The binder covered a largely helical surface of a putative gamma-glutamylcyclotransferase from Draconibacterium, where aromatic and aliphatic side chains lay among acidic residues and adjoining loops. The binder was a nanobody (VHH) of 116 residues, numbered sequentially along the chain rather than by an antibody scheme.

Target sequence: MINVFVYGSLLFPEIADGLCGQTVKSEVATLKGFARVAIKGADYPAIIPMKNSEVKGKVLLHLNEKAIGLLAFYEGNEYKIVPVEVETDSLIINAIAFVWKAGYEFLEDFDWNKAQFKSESLEFYRDEIIPATVKEYYNQ

Starting binder sequence: EVQLVESGGGLVQAGGSLRLFCAASGFTFSSYTMAWLRQAPGKRREWVALIYTDGSTKYADSVKDRFTISRDNAKNTVSLQMNSLKPEDTAIYFCARVVPGAALLWGQGTQVTVSS

Here is the predicted structure of the unmutated complex.
Amino acid sequence: MINVFVYGSLLFPEIADGLCGQTVKSEVATLKGFARVAIKGADYPAIIPMKNSEVKGKVLLHLNEKAIGLLAFYEGNEYKIVPVEVETDSLIINAIAFVWKAGYEFLEDFDWNKAQFKSESLEFYRDEIIPATVKEYYNQ
Amino acid sequence: EVQLVESGGGLVQAGGSLRLFCAASGFTFSSYTMAWLRQAPGKRREWVALIYTDGSTKYADSVKDRFTISRDNAKNTVSLQMNSLKPEDTAIYFCARVVPGAALLWGQGTQVTVSS
């Protein structure tokens, strides 16, 4: 059972639950020492190490090996898995996070826009991207 | 380094046909589900067609039976054959890399204009 800190599309239950095939327990969480940035030509974000910065997101709790496999497949090769500590209202929780490993030339210098993703992208992810991801995962 | 370059757009009369092309580079093309999306002026971007790594396809209801998506893994290309075009098909059309990699990465787009 592993906890996962999320900061982009997986903040939305429509995406996280759809990908994992179950209702995922989560809590609001903060990851210190990282910044979230938009990616050029994409609707999803990255996080990169950055002193004196923090990322507000969620921790997905108690994910099993199947769920972790789907999440890693969903995130793909542009991210690396990094062990992190995240802060909730009451606890520090050990988790993993998907941290940008591709070149920084692909990144913007401004934060990802969650509200814009919700209004412009969420329905497509829920209805098409997540089902496609699950299909492709089991075809590998 | 990842690039998606759309082409083949233009002006066409209603009832006509047009074929769009997407050249992909900078990634292992055969490992990704690919898509076409479109955005009409003043409207949100919508999906049009998906093609999975196994070659199977899925279409939005508004284009089903009129549009055909295909891929050529040897040439790293995705195509969209558009038949029986309607004025409501007027949009900028985007090629997108979908899965794996968690999200849409799309090109600059190619304009399709369907006159009545």

At the start, the binder's CDR3 lay against target residues Tyr44, Phe73, Tyr74, Phe124 and Tyr125, while CDR1 and CDR2 met the helix bearing Lys135 and Glu136. The framework reached target Glu123, Glu128 and the loop from Gly41 to Asp43.

Every structure here was computed, and every statement about binding rests on a prediction rather than a measurement. A script chose the edits, and each design was built on and compared with the baseline, the best design up to that point.

## Design 1: P100S

Binder Pro100, in CDR3, packed against target Phe73. Introducing P100S lowered the predicted affinity, and the baseline was retained. The variant could not be placed on the target with confidence. Serine probably made a poorer partner for the aromatic ring and left the loop more flexible.

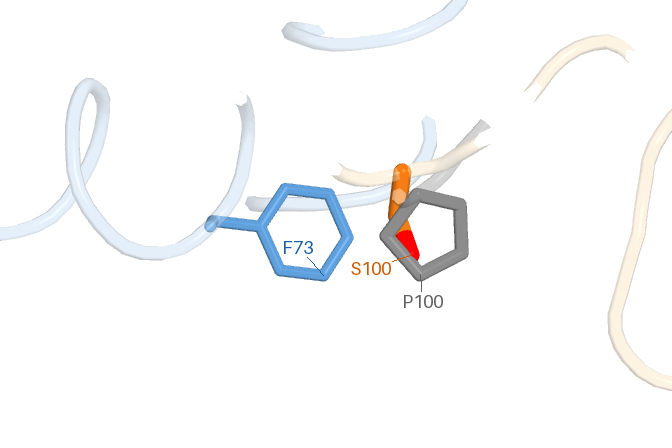
P100S is shown beside target Phe73, with the old side chain in gray, the new one in orange and target residues in blue. Only one of the repeated predictions is pictured each time, with dashes for its possible hydrogen bonds; some don't hold up in repeat predictions, and the text doesn't count them.

## Design 2: L105V

Binder Leu105, in CDR3, grazed target Lys40, Gly41 and Ala42. As a result of L105V, predicted affinity decreased, so leucine stayed. No reliable pose emerged. Such light contacts explained little, although a β-branched valine may have disturbed the backbone beside binder Trp106, which hydrogen-bonded to target Gly41.

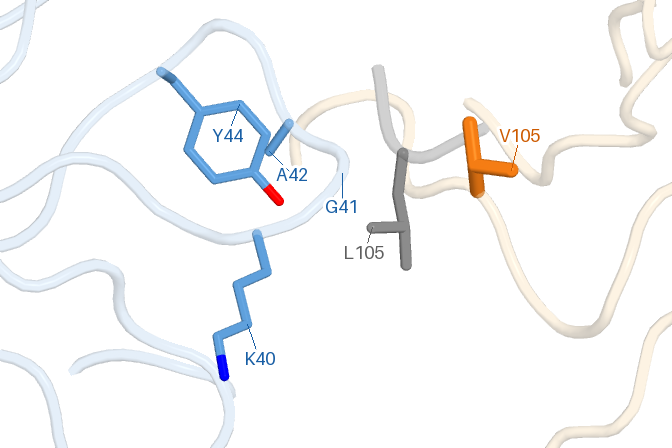
L105V is shown with target Lys40, Gly41, Ala42 and Tyr44.

## Design 3: S56R

Binder Ser56, in CDR2, hydrogen-bonded to target Lys135. S56R was a loser for predicted binding by a wide margin and was discarded. The position of the binder became uncertain. A plausible cause was that arginine brought a bulky, positively charged group close to the lysine.

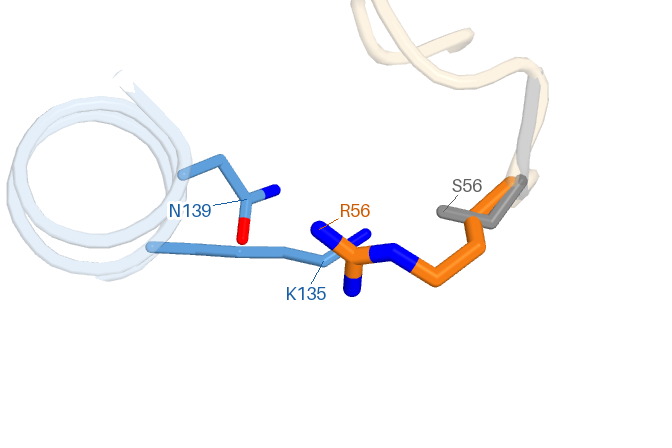
S56R is shown near target Lys135 and Asn139, with the variant laid onto the earlier design's pose.

## Design 4: A102P and L104P

Both edits fell in CDR3. Binder Ala102 packed against target Tyr74 and shared a backbone hydrogen bond with it, while binder Leu104 lay against target Phe124 and hydrogen-bonded through its backbone to Tyr125. The pair was strongly favorable for predicted binding, and this design became the baseline.

Pro102 now rested against target Tyr44 and Tyr79, and Pro104 lightly touched target Asp43, Tyr44, Phe124 and Tyr125. The earlier hydrogen bonds at both positions disappeared, as did the one between binder Ser56 and target Lys135. Proline restricts the backbone and stacks well on aromatic rings, so the loop may have been held in a shape that suited the tyrosines. Neither edit was tested alone, so the gain belonged to the pair.

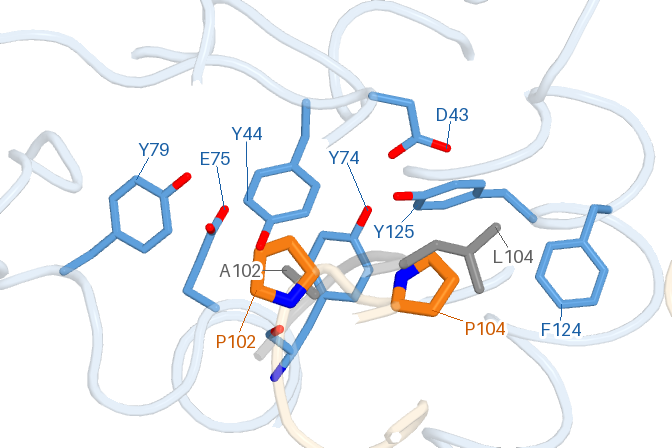
A102P and L104P are shown among target Asp43, Tyr44, Tyr74, Tyr79, Phe124 and Tyr125.

## Design 5: Y32E

Binder Tyr32, in CDR1, made only glancing contact with target Asn77. Carrying Y32E, the binder was predicted to bind far worse than the baseline, which stood. The model found no dependable pose. Repulsion from nearby target Glu78 was conceivable, but the slight original contact did not account for so large a loss.

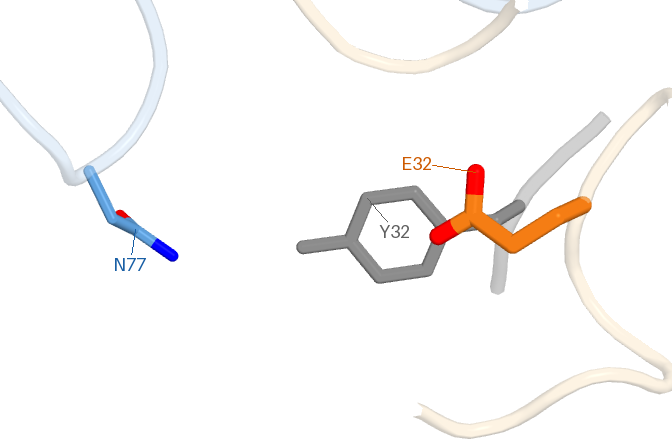
Y32E is shown beside target Asn77.

## Design 6: Y32K

The same binder tyrosine, at the edge of target Asn77, was next replaced with lysine. For Y32K, the model expected binding to fall steeply, and tyrosine was kept. The pose was again uncertain. Since both charges fared badly, simple repulsion was an insufficient explanation. The aromatic ring more likely supported the binder's own loops.

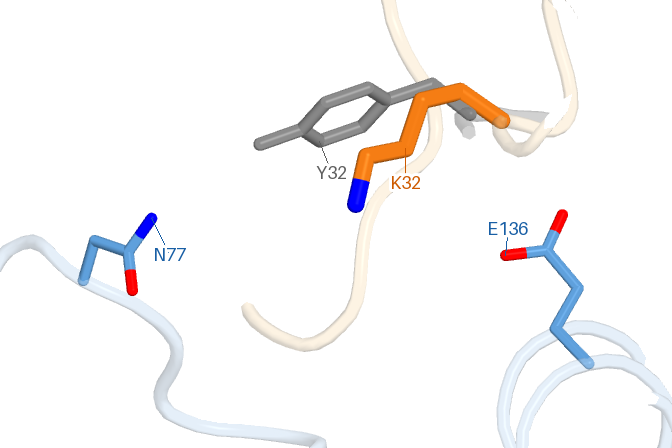
Y32K is shown with target Asn77 and Glu136.

## Design 7: P102I and A103W

In the baseline CDR3, Pro102 packed against target Tyr44 and Tyr79, and the backbone of Ala103 hydrogen-bonded to target Tyr125. Introducing P102I and A103W sharply lowered the predicted affinity, and neither was carried forward. No convincing complex was obtained. The larger side chains may have crowded this part of the interface, or the loop may have needed its proline; the two effects could not be separated.

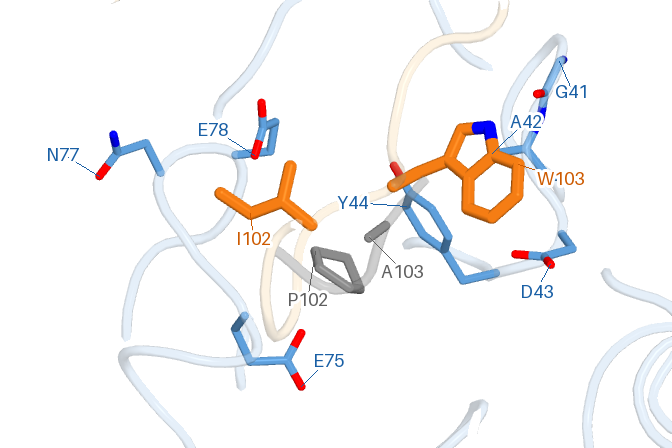
P102I and A103W are shown near target Asp43, Tyr44, Glu75 and Glu78, with the variant laid onto the earlier design's pose.

## Design 8: P102G

This edit removed the ring of binder Pro102, which sat against target Tyr44 and Tyr79. As a result of P102G, computed affinity decreased, and proline remained. Gly102 only brushed target Tyr44 and Tyr125. Binder Leu105 gained a backbone hydrogen bond with target Gly41, but this apparently did not offset the lost packing and the added flexibility.

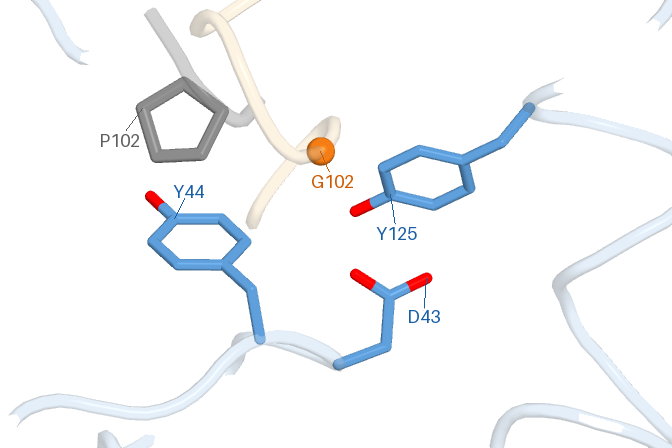
P102G is shown with target Asp43, Tyr44 and Tyr125, with the old binder laid onto the new pose.

## Design 9: Y52F and D54Y

In CDR2, binder Tyr52 packed against target Ala132, Lys135 and Glu136, and binder Asp54 formed a salt bridge with Lys135. Together, Y52F and D54Y were a heavy loser for predicted binding and were dropped. The variant had no well-defined pose. Removing the negative charge beside the lysine was a likely contributor, though the missing hydroxyl at 52 or the added bulk at 54 could also have mattered.

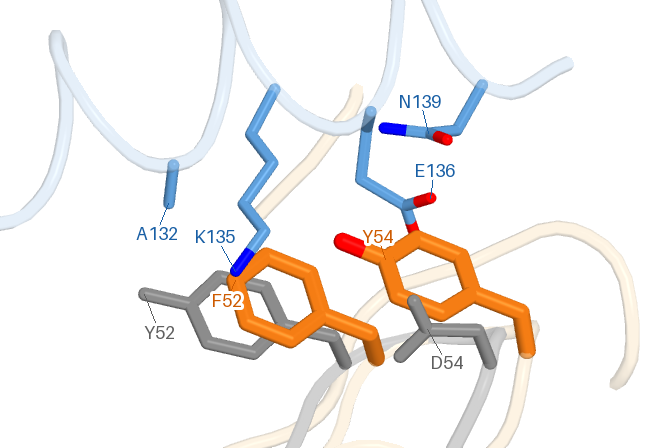
Y52F and D54Y are shown with target Ala132, Lys135, Glu136 and Asn139.

## Design 10: Y52G and K58R

Binder Tyr52 covered target Ala132, Lys135 and Glu136, while binder Lys58, also in CDR2, packed against target Glu128 and formed a salt bridge with it. Y52G with K58R was strongly unfavorable for predicted binding, leaving the baseline unchanged. The binder could not be positioned reliably. Arginine preserved the charge whereas glycine removed an entire ring, which made Y52G the likelier cause, but neither edit was isolated.

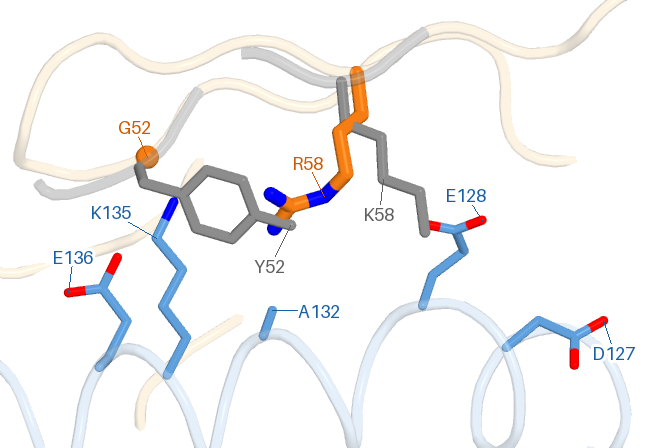
Y52G and K58R are shown with target Glu128, Ala132, Lys135 and Glu136.

## Design 11: P100L and P102R

In CDR3, binder Pro100 contacted target Phe73, and binder Pro102 contacted target Tyr44 and Tyr79. Carrying P100L and P102R, the binder was expected to bind far worse than the baseline, so both prolines stayed. No trustworthy pose was found. The pair probably loosened the loop while adding side chains too long for the aromatic surface.

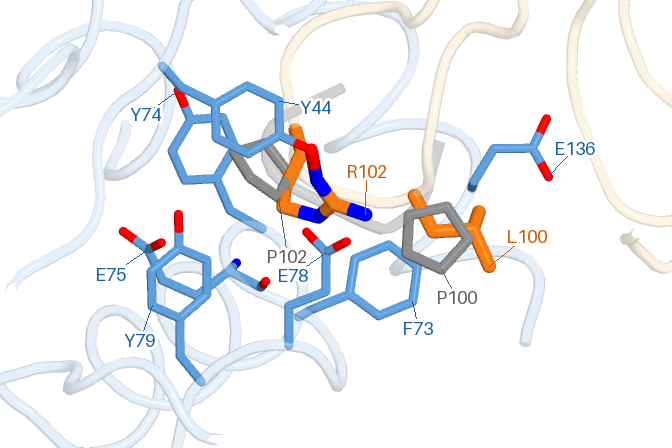
P100L and P102R are shown with target Tyr44, Phe73, Tyr74, Glu75 and Tyr79.

## Design 12: P102F

Here phenylalanine alone replaced binder Pro102, the residue lying against target Tyr44 and Tyr79. For P102F, the model expected binding to fall sharply, and the edit was not kept. The arrangement of the complex was uncertain. Taken with P102G, this suggested that the site favored a compact, rigid residue, and that hydrophobicity alone was not enough.

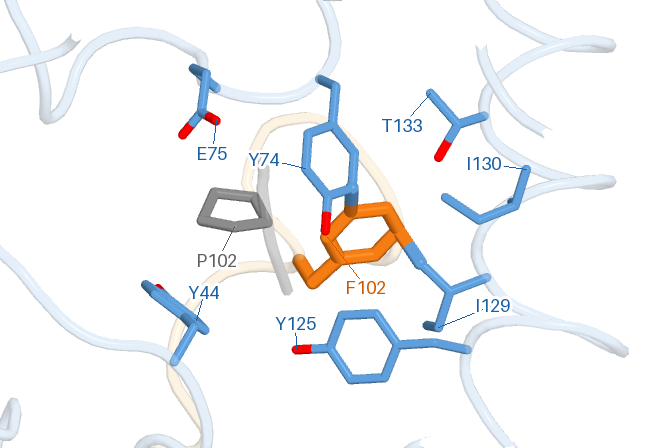
P102F is shown among target Tyr44, Tyr74, Glu75, Tyr125 and Ile129.

## Design 13: D54A

Binder Asp54, in CDR2, was paired with target Lys135 through a salt bridge. Introducing D54A greatly lowered the predicted affinity, and aspartate was retained. Ala54 made no persistent contact with the target. Binder Ser56 regained its hydrogen bond to Lys135, but a neutral hydroxyl seemed a poor substitute for the carboxylate. Loss of that charge could also have contributed to the outcome of design 9.

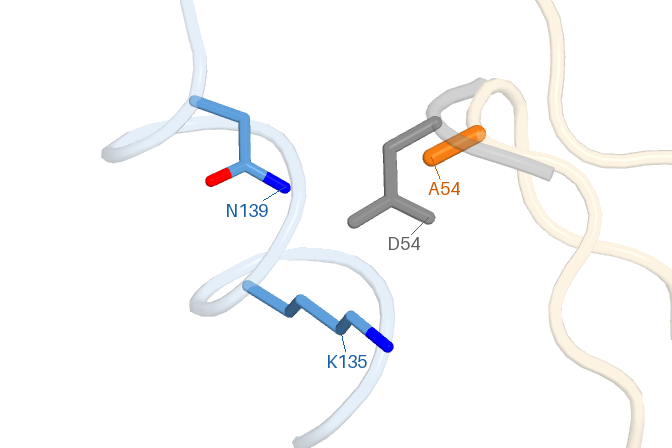
D54A is shown with target Lys135 and Asn139.

## Design 14: A103G

Binder Ala103, in CDR3, hydrogen-bonded through its backbone to target Tyr125. As a result of A103G, predicted affinity increased, and this design became the baseline. Gly103 only skimmed target Tyr44 and Tyr125, but binder Pro102 gained a backbone hydrogen bond to target Tyr74. Glycine adopts backbone angles that are difficult for other residues, and it may have let the segment between Pro102 and Pro104 settle into a better fit.

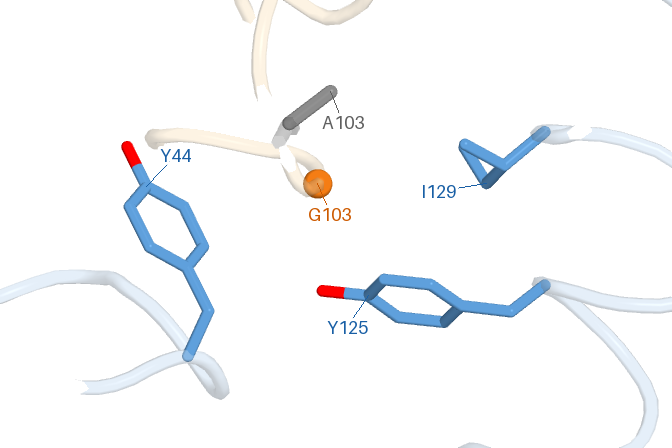
A103G is shown with target Tyr44, Tyr125 and Ile129.

## Design 15: T33I

Binder Thr33, in CDR1, hydrogen-bonded to target Glu136. T33I was a winner for predicted binding and was carried forward. Ile33 packed against Glu136 instead. Binder Tyr52 stopped packing against target Lys135 and Glu136, and binder Thr53 lost its backbone hydrogen bond to Glu136. Isoleucine may have covered the aliphatic part of the glutamate better, but with these losses the contacts did not fully explain the gain.

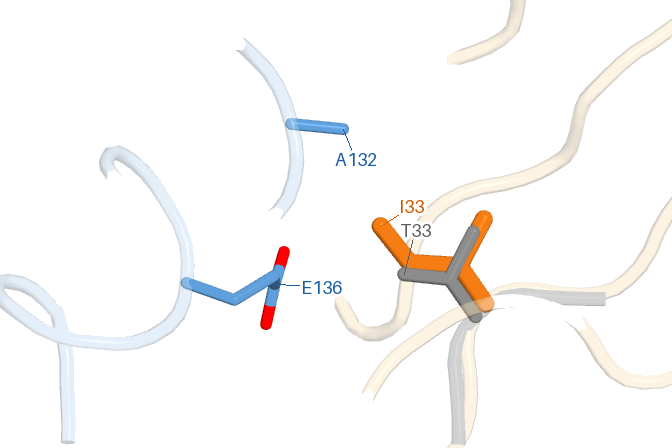
T33I is shown with target Ala132 and Glu136.

## The final design and the target's preferences

Design 15 was the best overall and carried T33I, A102P, A103G and L104P. It was predicted to bind far better than the starting binder, and its interface was modelled with confidence.

Final binder sequence: EVQLVESGGGLVQAGGSLRLFCAASGFTFSSYIMAWLRQAPGKRREWVALIYTDGSTKYADSVKDRFTISRDNAKNTVSLQMNSLKPEDTAIYFCARVVPGPGPLWGQGTQVTVSS

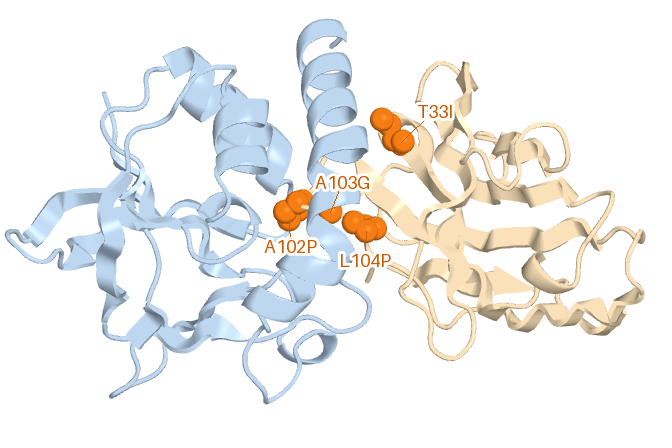
The whole final complex is shown with the target in pale blue, the binder in pale orange and the side chains that differ from the start as orange spheres.

The predictions favored a compact, conformationally restricted CDR3 against the target's aromatic residues. Binder Pro100 met Phe73, Pro102 met Tyr44, Tyr74, Glu75 and Tyr79, and Pro104 met Asp43, Phe124 and Tyr125, with glycine preferred to alanine at 103. Binder Val98 and Val99 covered target Ile129, Ala132 and Thr133, while binder Trp47 lay against Phe124 and Glu128, and Trp106 against the Gly41 loop. The valines and tryptophans were never varied, so their importance was inferred from contacts alone.

Around this core, basic binder residues matched the target's glutamates: Arg44 with Glu123, Lys58 with Glu128 and Arg97 with Glu78. Against target Glu136, isoleucine was preferred to threonine at binder position 33. The predictions also favored keeping binder Tyr32, Leu105 and Asp54, although the Asp54 salt bridge was not among the final design's contacts. They disfavored replacing Pro100 or Pro102, adding bulk at the CDR3 tip, placing either charge at position 32, and putting arginine at position 56 beside target Lys135.